A lone phenylalanine sat among the loop residues of the site examined on the nucleotide exchange factor GrpE from Hyphomicrobiales, a surface that also held isoleucines, threonines and several acidic side chains. The binder was an antibody Fv, numbered here sequentially along each chain. All structures and effects on binding were computed with a model, and none was measured.

Target sequence: MEGIELTDQIDEKTVDLAELASEFWKLLRNYDRVVDAAPENLKGGLIAQAKYGNRRLALILERHGMHIETFDGAPYSANLPVTAVNAEDVVGERDSVIEQTLEPAIIIGTTAIRTGRVFLRAEKSLE

Starting design: VH: QITLKESGPTLVKPTQTLTLTCTFSGFSIATDWFSASWIRQPPGKALEWLALIFFSDRKSNNPSLKSRLTVTKDTSKNQVVLTMTNMDPVDTATYYCARLAVGPRGFYWGQGTLVTVSS VL: DIQMTQSPSSLSTSVGDRVTITCRASQGIYNYLAWYQQKPGKAPKLLIYEASKLQSGVASRFSGSGSGTDFTFTISSLQPEDVATYFCQQTYSASFTFGQGTKLEIK

Here is the predicted structure of the unmutated complex.
Amino acid sequence: MEGIELTDQIDEKTVDLAELASEFWKLLRNYDRVVDAAPENLKGGLIAQAKYGNRRLALILERHGMHIETFDGAPYSANLPVTAVNAEDVVGERDSVIEQTLEPAIIIGTTAIRTGRVFLRAEKSLE
Amino acid sequence: QITLKESGPTLVKPTQTLTLTCTFSGFSIATDWFSASWIRQPPGKALEWLALIFFSDRKSNNPSLKSRLTVTKDTSKNQVVLTMTNMDPVDTATYYCARLAVGPRGFYWGQGTLVTVSS
Amino acid sequence: DIQMTQSPSSLSTSVGDRVTITCRASQGIYNYLAWYQQKPGKAPKLLIYEASKLQSGVASRFSGSGSGTDFTFTISSLQPEDVATYFCQQTYSASFTFGQGTKLEIK
Repeated sequence: MEGIELTDQIDEKTVDLAELASEFWKLLRNYDRVVDAAPENLKGGLIAQAKYGNRRLALILERHGMHIETFDGAPYSANLPVTAVNAEDVVGERDSVIEQTLEPAIIIGTTAIRTGRVFLRAEKSLE
Repeated sequence: QITLKESGPTLVKPTQTLTLTCTFSGFSIATDWFSASWIRQPPGKALEWLALIFFSDRKSNNPSLKSRLTVTKDTSKNQVVLTMTNMDPVDTATYYCARLAVGPRGFYWGQGTLVTVSS
Repeated sequence: DIQMTQSPSSLSTSVGDRVTITCRASQGIYNYLAWYQQKPGKAPKLLIYEASKLQSGVASRFSGSGSGTDFTFTISSLQPEDVATYFCQQTYSASFTFGQGTKLEIK
């Protein structure tokens, strides 16, 4: 994030809500793994619950001017509000993509008050 | 340097659909964090925010205009597009696109394009 | 949507005078407020962001203060080139609503 000391101008409850939102989002993402492993005849209901949970999270955050950003599949650049957990594994690669968002960015307005954490993969020629 | 340019028709008849395109230069909407807004200003009146799209493709429309607005992006052309249905003479305004991003250098506006709606 | 109430709607004063414009939000927006200058036929120009931070290239006679719901924009000594309409904008929550503007004129 360019040059902004966001925590000095945001109240304590807003920071706590953003942290809680990130933790809840991670639980929902882990729930998706349960859904993927579930028997096919149960997946429809489990998918519906995941969508409901994500929508509830989004609505609660929206009342506080917040939203979540994820970056799965995006080309990586230093201009994204993320920290790569495996940056040294792709040093020297010309192109890398975000394989997975591990923690989302939390945004108020157009400002990230919490940076995301991502896992990178070097982009390879297919074929 | 970052610049934005609006393009599209300047005269539209009532009930027609307006399509405006904002073309970005100096940064890439495919790789750079951004949010882009469409904003209008009727002659002599206040600015009115219309729609927003984020890097993530998250979108929001002004609720007073309901489903008349669609905003999309085309990363291969470095463009954001606004579509507004059922135009009416009260929609006559200068339409701006604006890029809002984090930090002191993130606020950029296009020059605007006047759209007149008349029979 | 967060309502932005700007005051006054117009102001006429003399070169060299101190100008004060206020903006009130219908709910707390922390410091996520911007001030713009707009001259006829031109796009708005950002002057102040995050309530009090001066945009690069903007004259130091412009300043902003406030947080929460009550915000103030000040021109310390009015210059002839400052004749314009001034807007606040909340930058806290999508819809990013604008104040109705303050038209500033010189007597």

The first variant carried heavy-chain D32A, replacing an aspartate in CDR-H1 that lay against target N79 and hydrogen-bonded to it. Predicted binding was weaker, and the starting design remained the incumbent. The model could not place the variant reliably, but the loss of a polar partner for target N79 was a plausible cause.

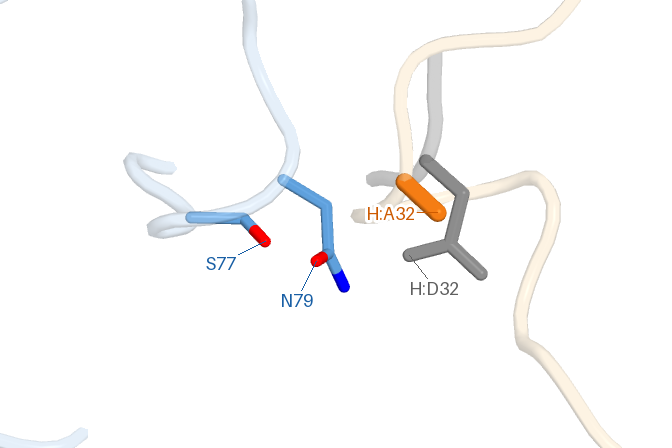
Heavy-chain D32A is shown with target S77 and N79, with the old side chain in gray, the new one in orange and target residues in blue. Throughout, dashed lines are the polar contacts of just the one model drawn; the description keeps to bonds found in a majority of the models.

Heavy-chain F55Q replaced a CDR-H2 ring that rested on target F71, A74 and L80. By the model, this variant was less likely to bind, and it was dropped. Its position on the target was uncertain, although a polar amide would presumably cover that hydrophobic patch poorly.

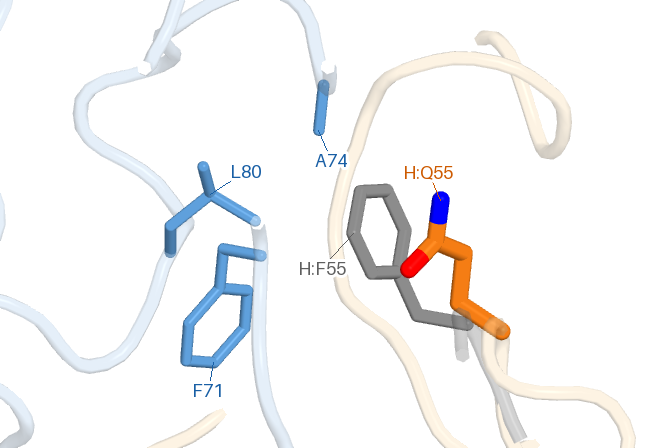
Heavy-chain F55Q is shown with target F71, A74 and L80.

Light-chain Y92T altered a CDR-L3 tyrosine that contacted target H64, G65 and I108, hydrogen-bonded to the H64 backbone and paired its own backbone with that of target G109. Predicted binding weakened, so the tyrosine stayed. No dependable pose emerged. Threonine could in principle keep the backbone bond but probably lacked the reach for the other contacts.

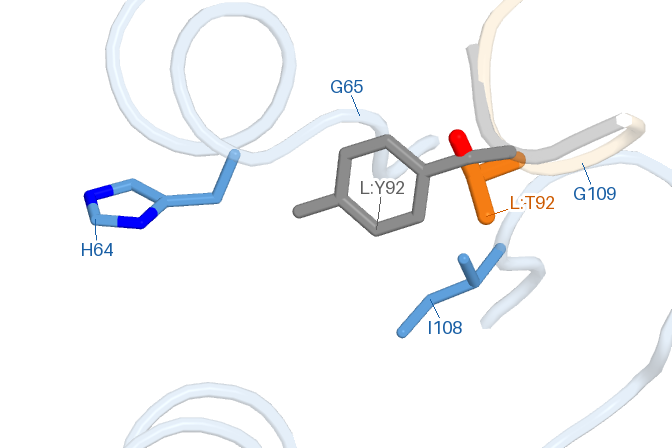
Light-chain Y92T is shown with target H64, G65, I108 and G109.

Heavy-chain W33I was combined with light-chain Y32W. The original CDR-H1 tryptophan lay against target L80, P81 and I107, and the CDR-L1 tyrosine against target I108. The pair was far less likely to bind, by the model, and was discarded. Neither new residue could be located with confidence, and this variant alone could not apportion the loss.

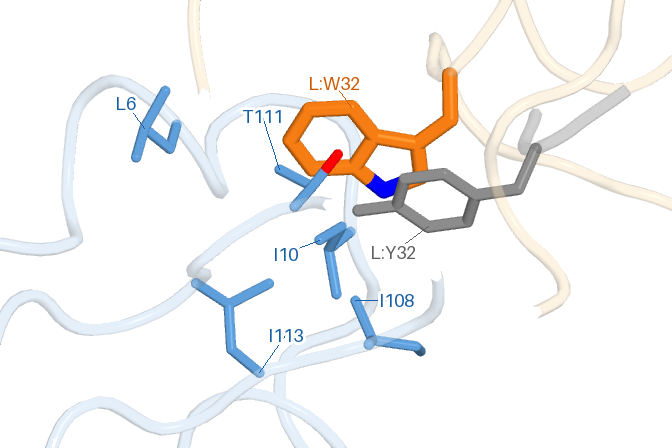
Light-chain Y32W is shown with target L6, I10, I108, T111 and I113.

Another variant joined heavy-chain A30R/L100S with light-chain T91Y. Heavy-chain A30 in CDR-H1 grazed target P75, heavy-chain L100 in CDR-H3 rested on target T110, and light-chain T91 in CDR-L3 brushed target G109 and T110. Predicted binding was stronger, and this became the incumbent. The arginine packed against target P75, while the serine only skimmed target T110 and the tyrosine target G109 to T111. Heavy-chain W33 gained a backbone hydrogen bond with target N79, and heavy-chain S35 and F54 met target T110. Light-chain Y92 lost its packing with target H64 and G65, as did light-chain F96 with target G109. The interface appeared to have resettled around target T110, although no single replacement could be credited from this result.

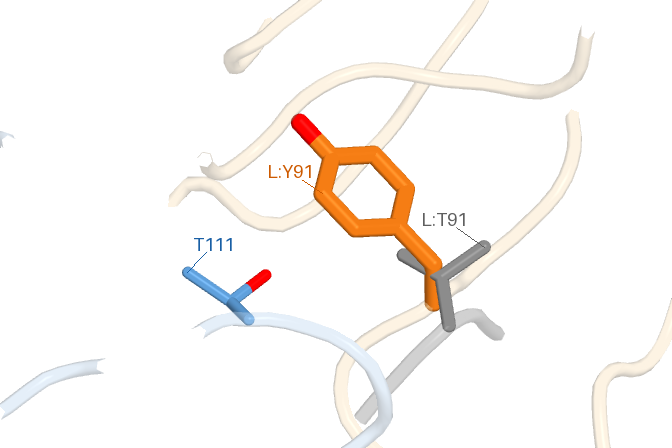
Light-chain T91Y is shown with target T111.

Heavy-chain W33T was then paired with light-chain Y32N. In the incumbent, the tryptophan touched target E69, F71, L80, P81 and I107 besides its backbone bond to N79, and the tyrosine touched target I10, I108 and T111. Much weaker predicted binding ruled the pair out. The model found no convincing arrangement, possibly because two broad aromatic surfaces had been removed at once.

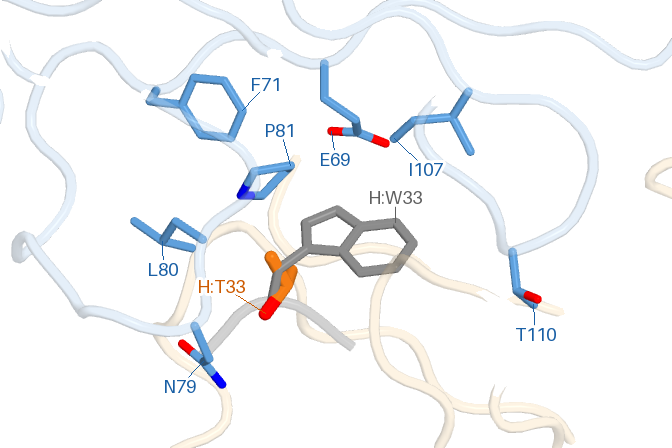
Heavy-chain W33T is shown with target E69, F71, N79, L80, P81, I107 and T110.

Heavy-chain D32N neutralized the aspartate, which now hydrogen-bonded to both target S77 and N79. The model rated the variant less likely to bind, and the incumbent stood. Asparagine kept the contacts with target N79 but not the bond to S77, and heavy-chain P104 lost contact with target T111. Either loss may have contributed.

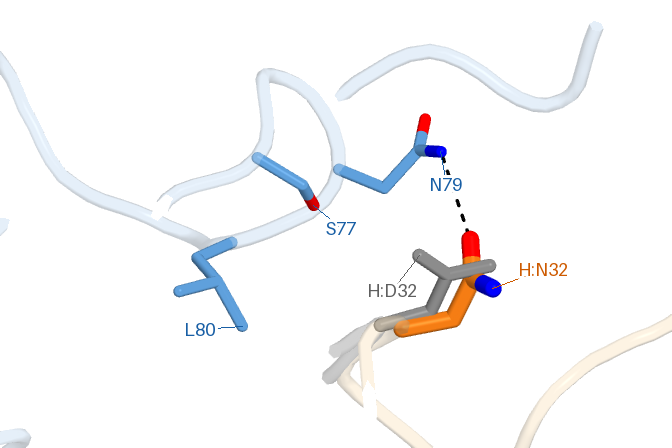
Heavy-chain D32N is shown with target S77, N79 and L80.

Heavy-chain S100L restored the original leucine where serine made only glancing contact with target T110. Predicted binding was weaker, so serine was retained. The leucine also scarcely reached target T110, and heavy-chain P104 again parted from target T111. This reversion isolated a benefit of serine in the incumbent, perhaps because a small residue let CDR-H3 settle closer.

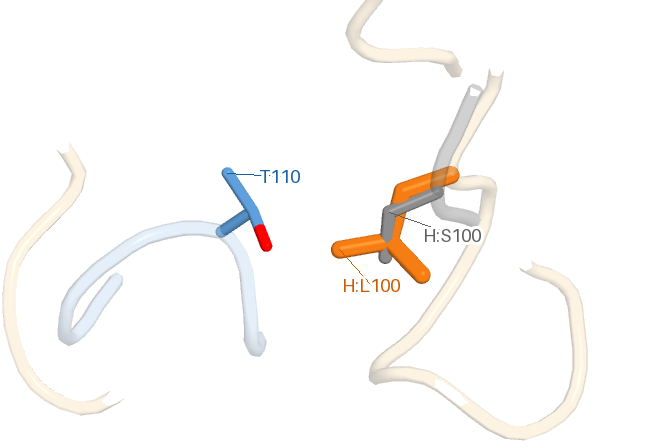
Heavy-chain S100L is shown with target T110.

Heavy-chain W33N changed only the tryptophan that spanned target E69, F71, L80, P81 and I107. The variant was far less likely to bind, by the model, and was not kept. Although its pose was unresolved, the result suggested that the large indole was an anchor whose removal could have sufficed to explain both earlier losses involving this position.

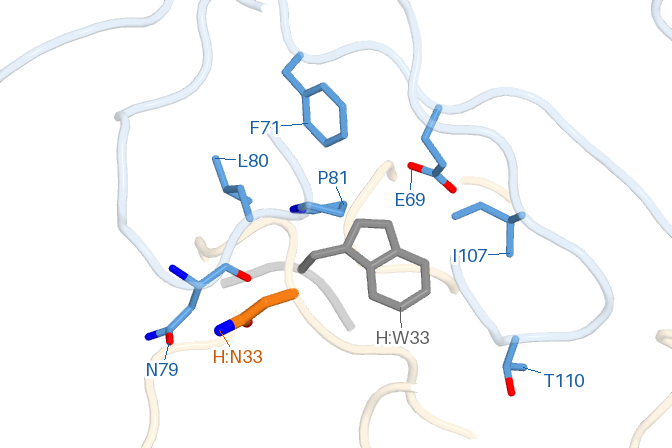
Heavy-chain W33N, laid onto the earlier design's pose, is shown with target E69, F71, N79, L80, P81, I107 and T110.

Heavy-chain S35V in CDR-H1 and light-chain F96L in CDR-L3 together replaced two residues that lay against target T110. Predicted binding strengthened, and both were carried forward. Valine maintained the contact, leucine kept only a trace of it, and heavy-chain F107 now reached the same threonine. Hydrogen bonds from heavy-chain T31 and D32 to target S77 and N79, respectively, were lost, along with the contact of heavy-chain F55 with target A74. A better nonpolar fit around target T110 may have outweighed these losses, but the two replacements were not tested separately.

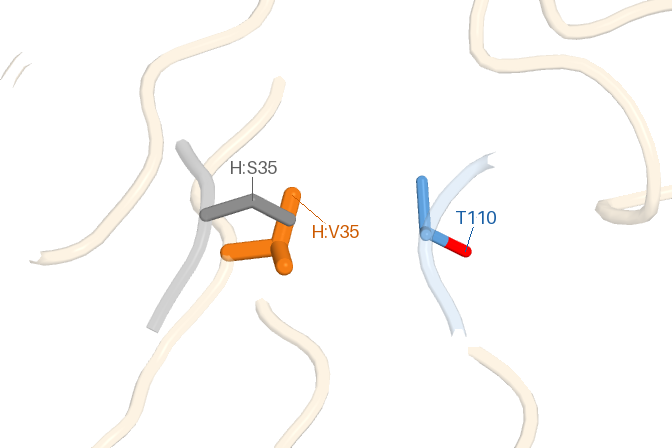
Heavy-chain S35V is shown with target T110.

Heavy-chain F54H exchanged a CDR-H2 ring that contacted target H67 and T110. Predicted binding was much weaker, leaving the incumbent in place. The model gave no trustworthy pose, but the smaller, more polar imidazole probably made a poor substitute in the packing around those residues.

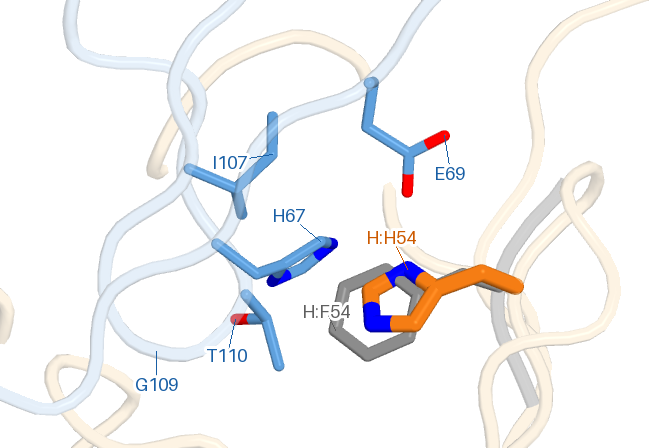
Heavy-chain F54H, laid onto the earlier design's pose, is shown with target H67, E69, I107, G109 and T110.

Light-chain Y30E replaced a CDR-L1 tyrosine that leaned on target I10 and D11 and hydrogen-bonded to target T14. By the model, the variant was more likely to bind, and it became the incumbent. The glutamate sat near the like charge of target D11, so its own contacts did not explain the gain. The benefit may have been indirect: heavy-chain T31 regained its backbone bond to target S77, while target E69 gained a hydrogen bond from heavy-chain W33 and packing from heavy-chain S56.

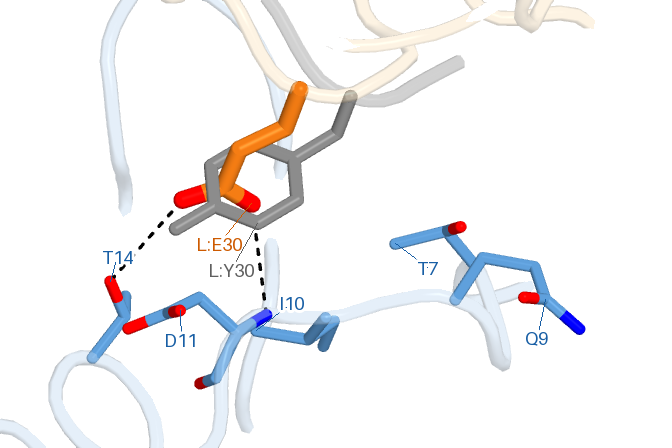
Light-chain Y30E is shown with target T7, Q9, I10, D11 and T14.

Light-chain Y32F removed the hydroxyl from a ring that lay on target I108 and T111. Stronger predicted binding made this the new incumbent. Phenylalanine kept both contacts and added target I113, and heavy-chain V102 came against target P81. The isoleucine-rich patch seemed to prefer a wholly nonpolar ring.

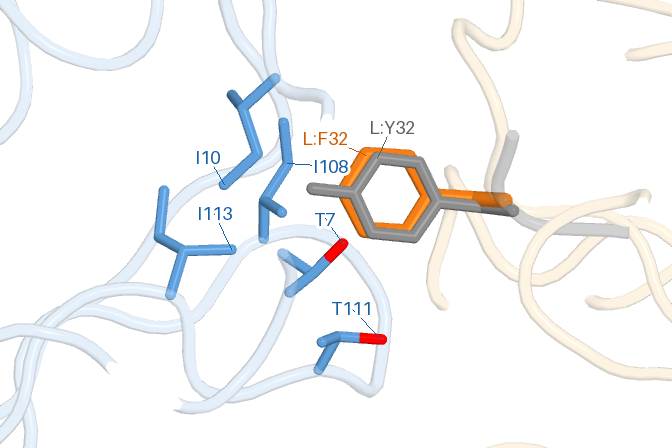
Light-chain Y32F is shown with target T7, I10, I108, T111 and I113.

Heavy-chain D32S shortened the aspartate, which at this stage hydrogen-bonded to target S77 and rested against target N79. Predicted binding was essentially unchanged, and the incumbent was kept. Serine only brushed target S77, N79 and L80, while heavy-chain R30 gained packing with target P75, possibly in compensation. The charge thus appeared dispensable here, although alanine and asparagine had fared worse than aspartate in earlier backgrounds.

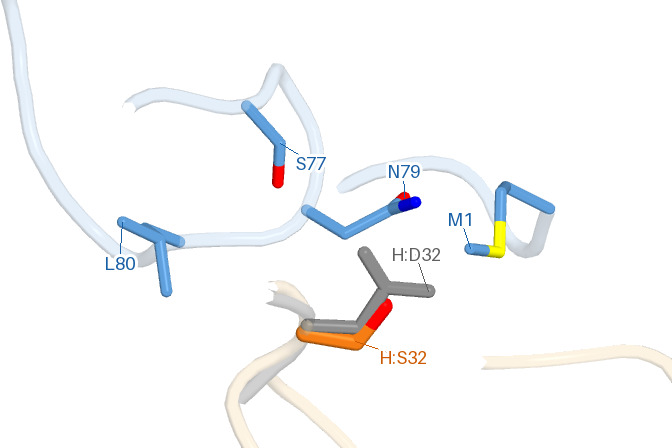
Heavy-chain D32S is shown with target M1, S77, N79 and L80.

The best design overall carried heavy-chain A30R/S35V/L100S and light-chain Y30E/Y32F/T91Y/F96L. Its predicted binding was far stronger than that of the starting design, and its interface was modelled with confidence.

Final design: VH: QITLKESGPTLVKPTQTLTLTCTFSGFSIRTDWFVASWIRQPPGKALEWLALIFFSDRKSNNPSLKSRLTVTKDTSKNQVVLTMTNMDPVDTATYYCARSAVGPRGFYWGQGTLVTVSS VL: DIQMTQSPSSLSTSVGDRVTITCRASQGIENFLAWYQQKPGKAPKLLIYEASKLQSGVASRFSGSGSGTDFTFTISSLQPEDVATYFCQQYYSASLTFGQGTKLEIK

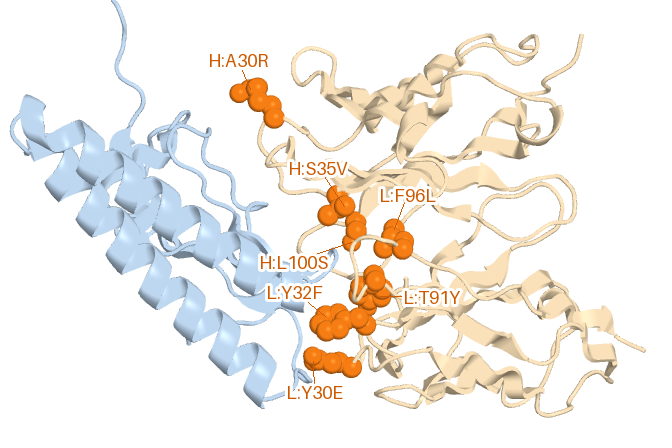
The whole final complex is shown with the target in pale blue, the binder in pale orange and the side chains that differ from the start as orange spheres.

The predictions favored an aromatic core: heavy-chain W33 over target L80, P81 and I107, heavy-chain F54 against target H67 and T110, and heavy-chain F55 on target F71 and L80. Around target I108, they preferred phenylalanine to tyrosine at light-chain position 32, and tyrosine to threonine at light-chain position 92. Near target T110, they favored a small serine at heavy-chain position 100 and, as a pair, the aliphatic heavy-chain V35 and light-chain L96.

Polar residues completed the modelled interface, with aspartate or serine at heavy-chain position 32, glutamate at light-chain position 30, and salt bridges, never varied, from heavy-chain R58 to target E62 and from light-chain K53 to target D8. The replacements to avoid, by these predictions, were smaller or more polar side chains in place of the core rings, above all at heavy-chain W33 and F54.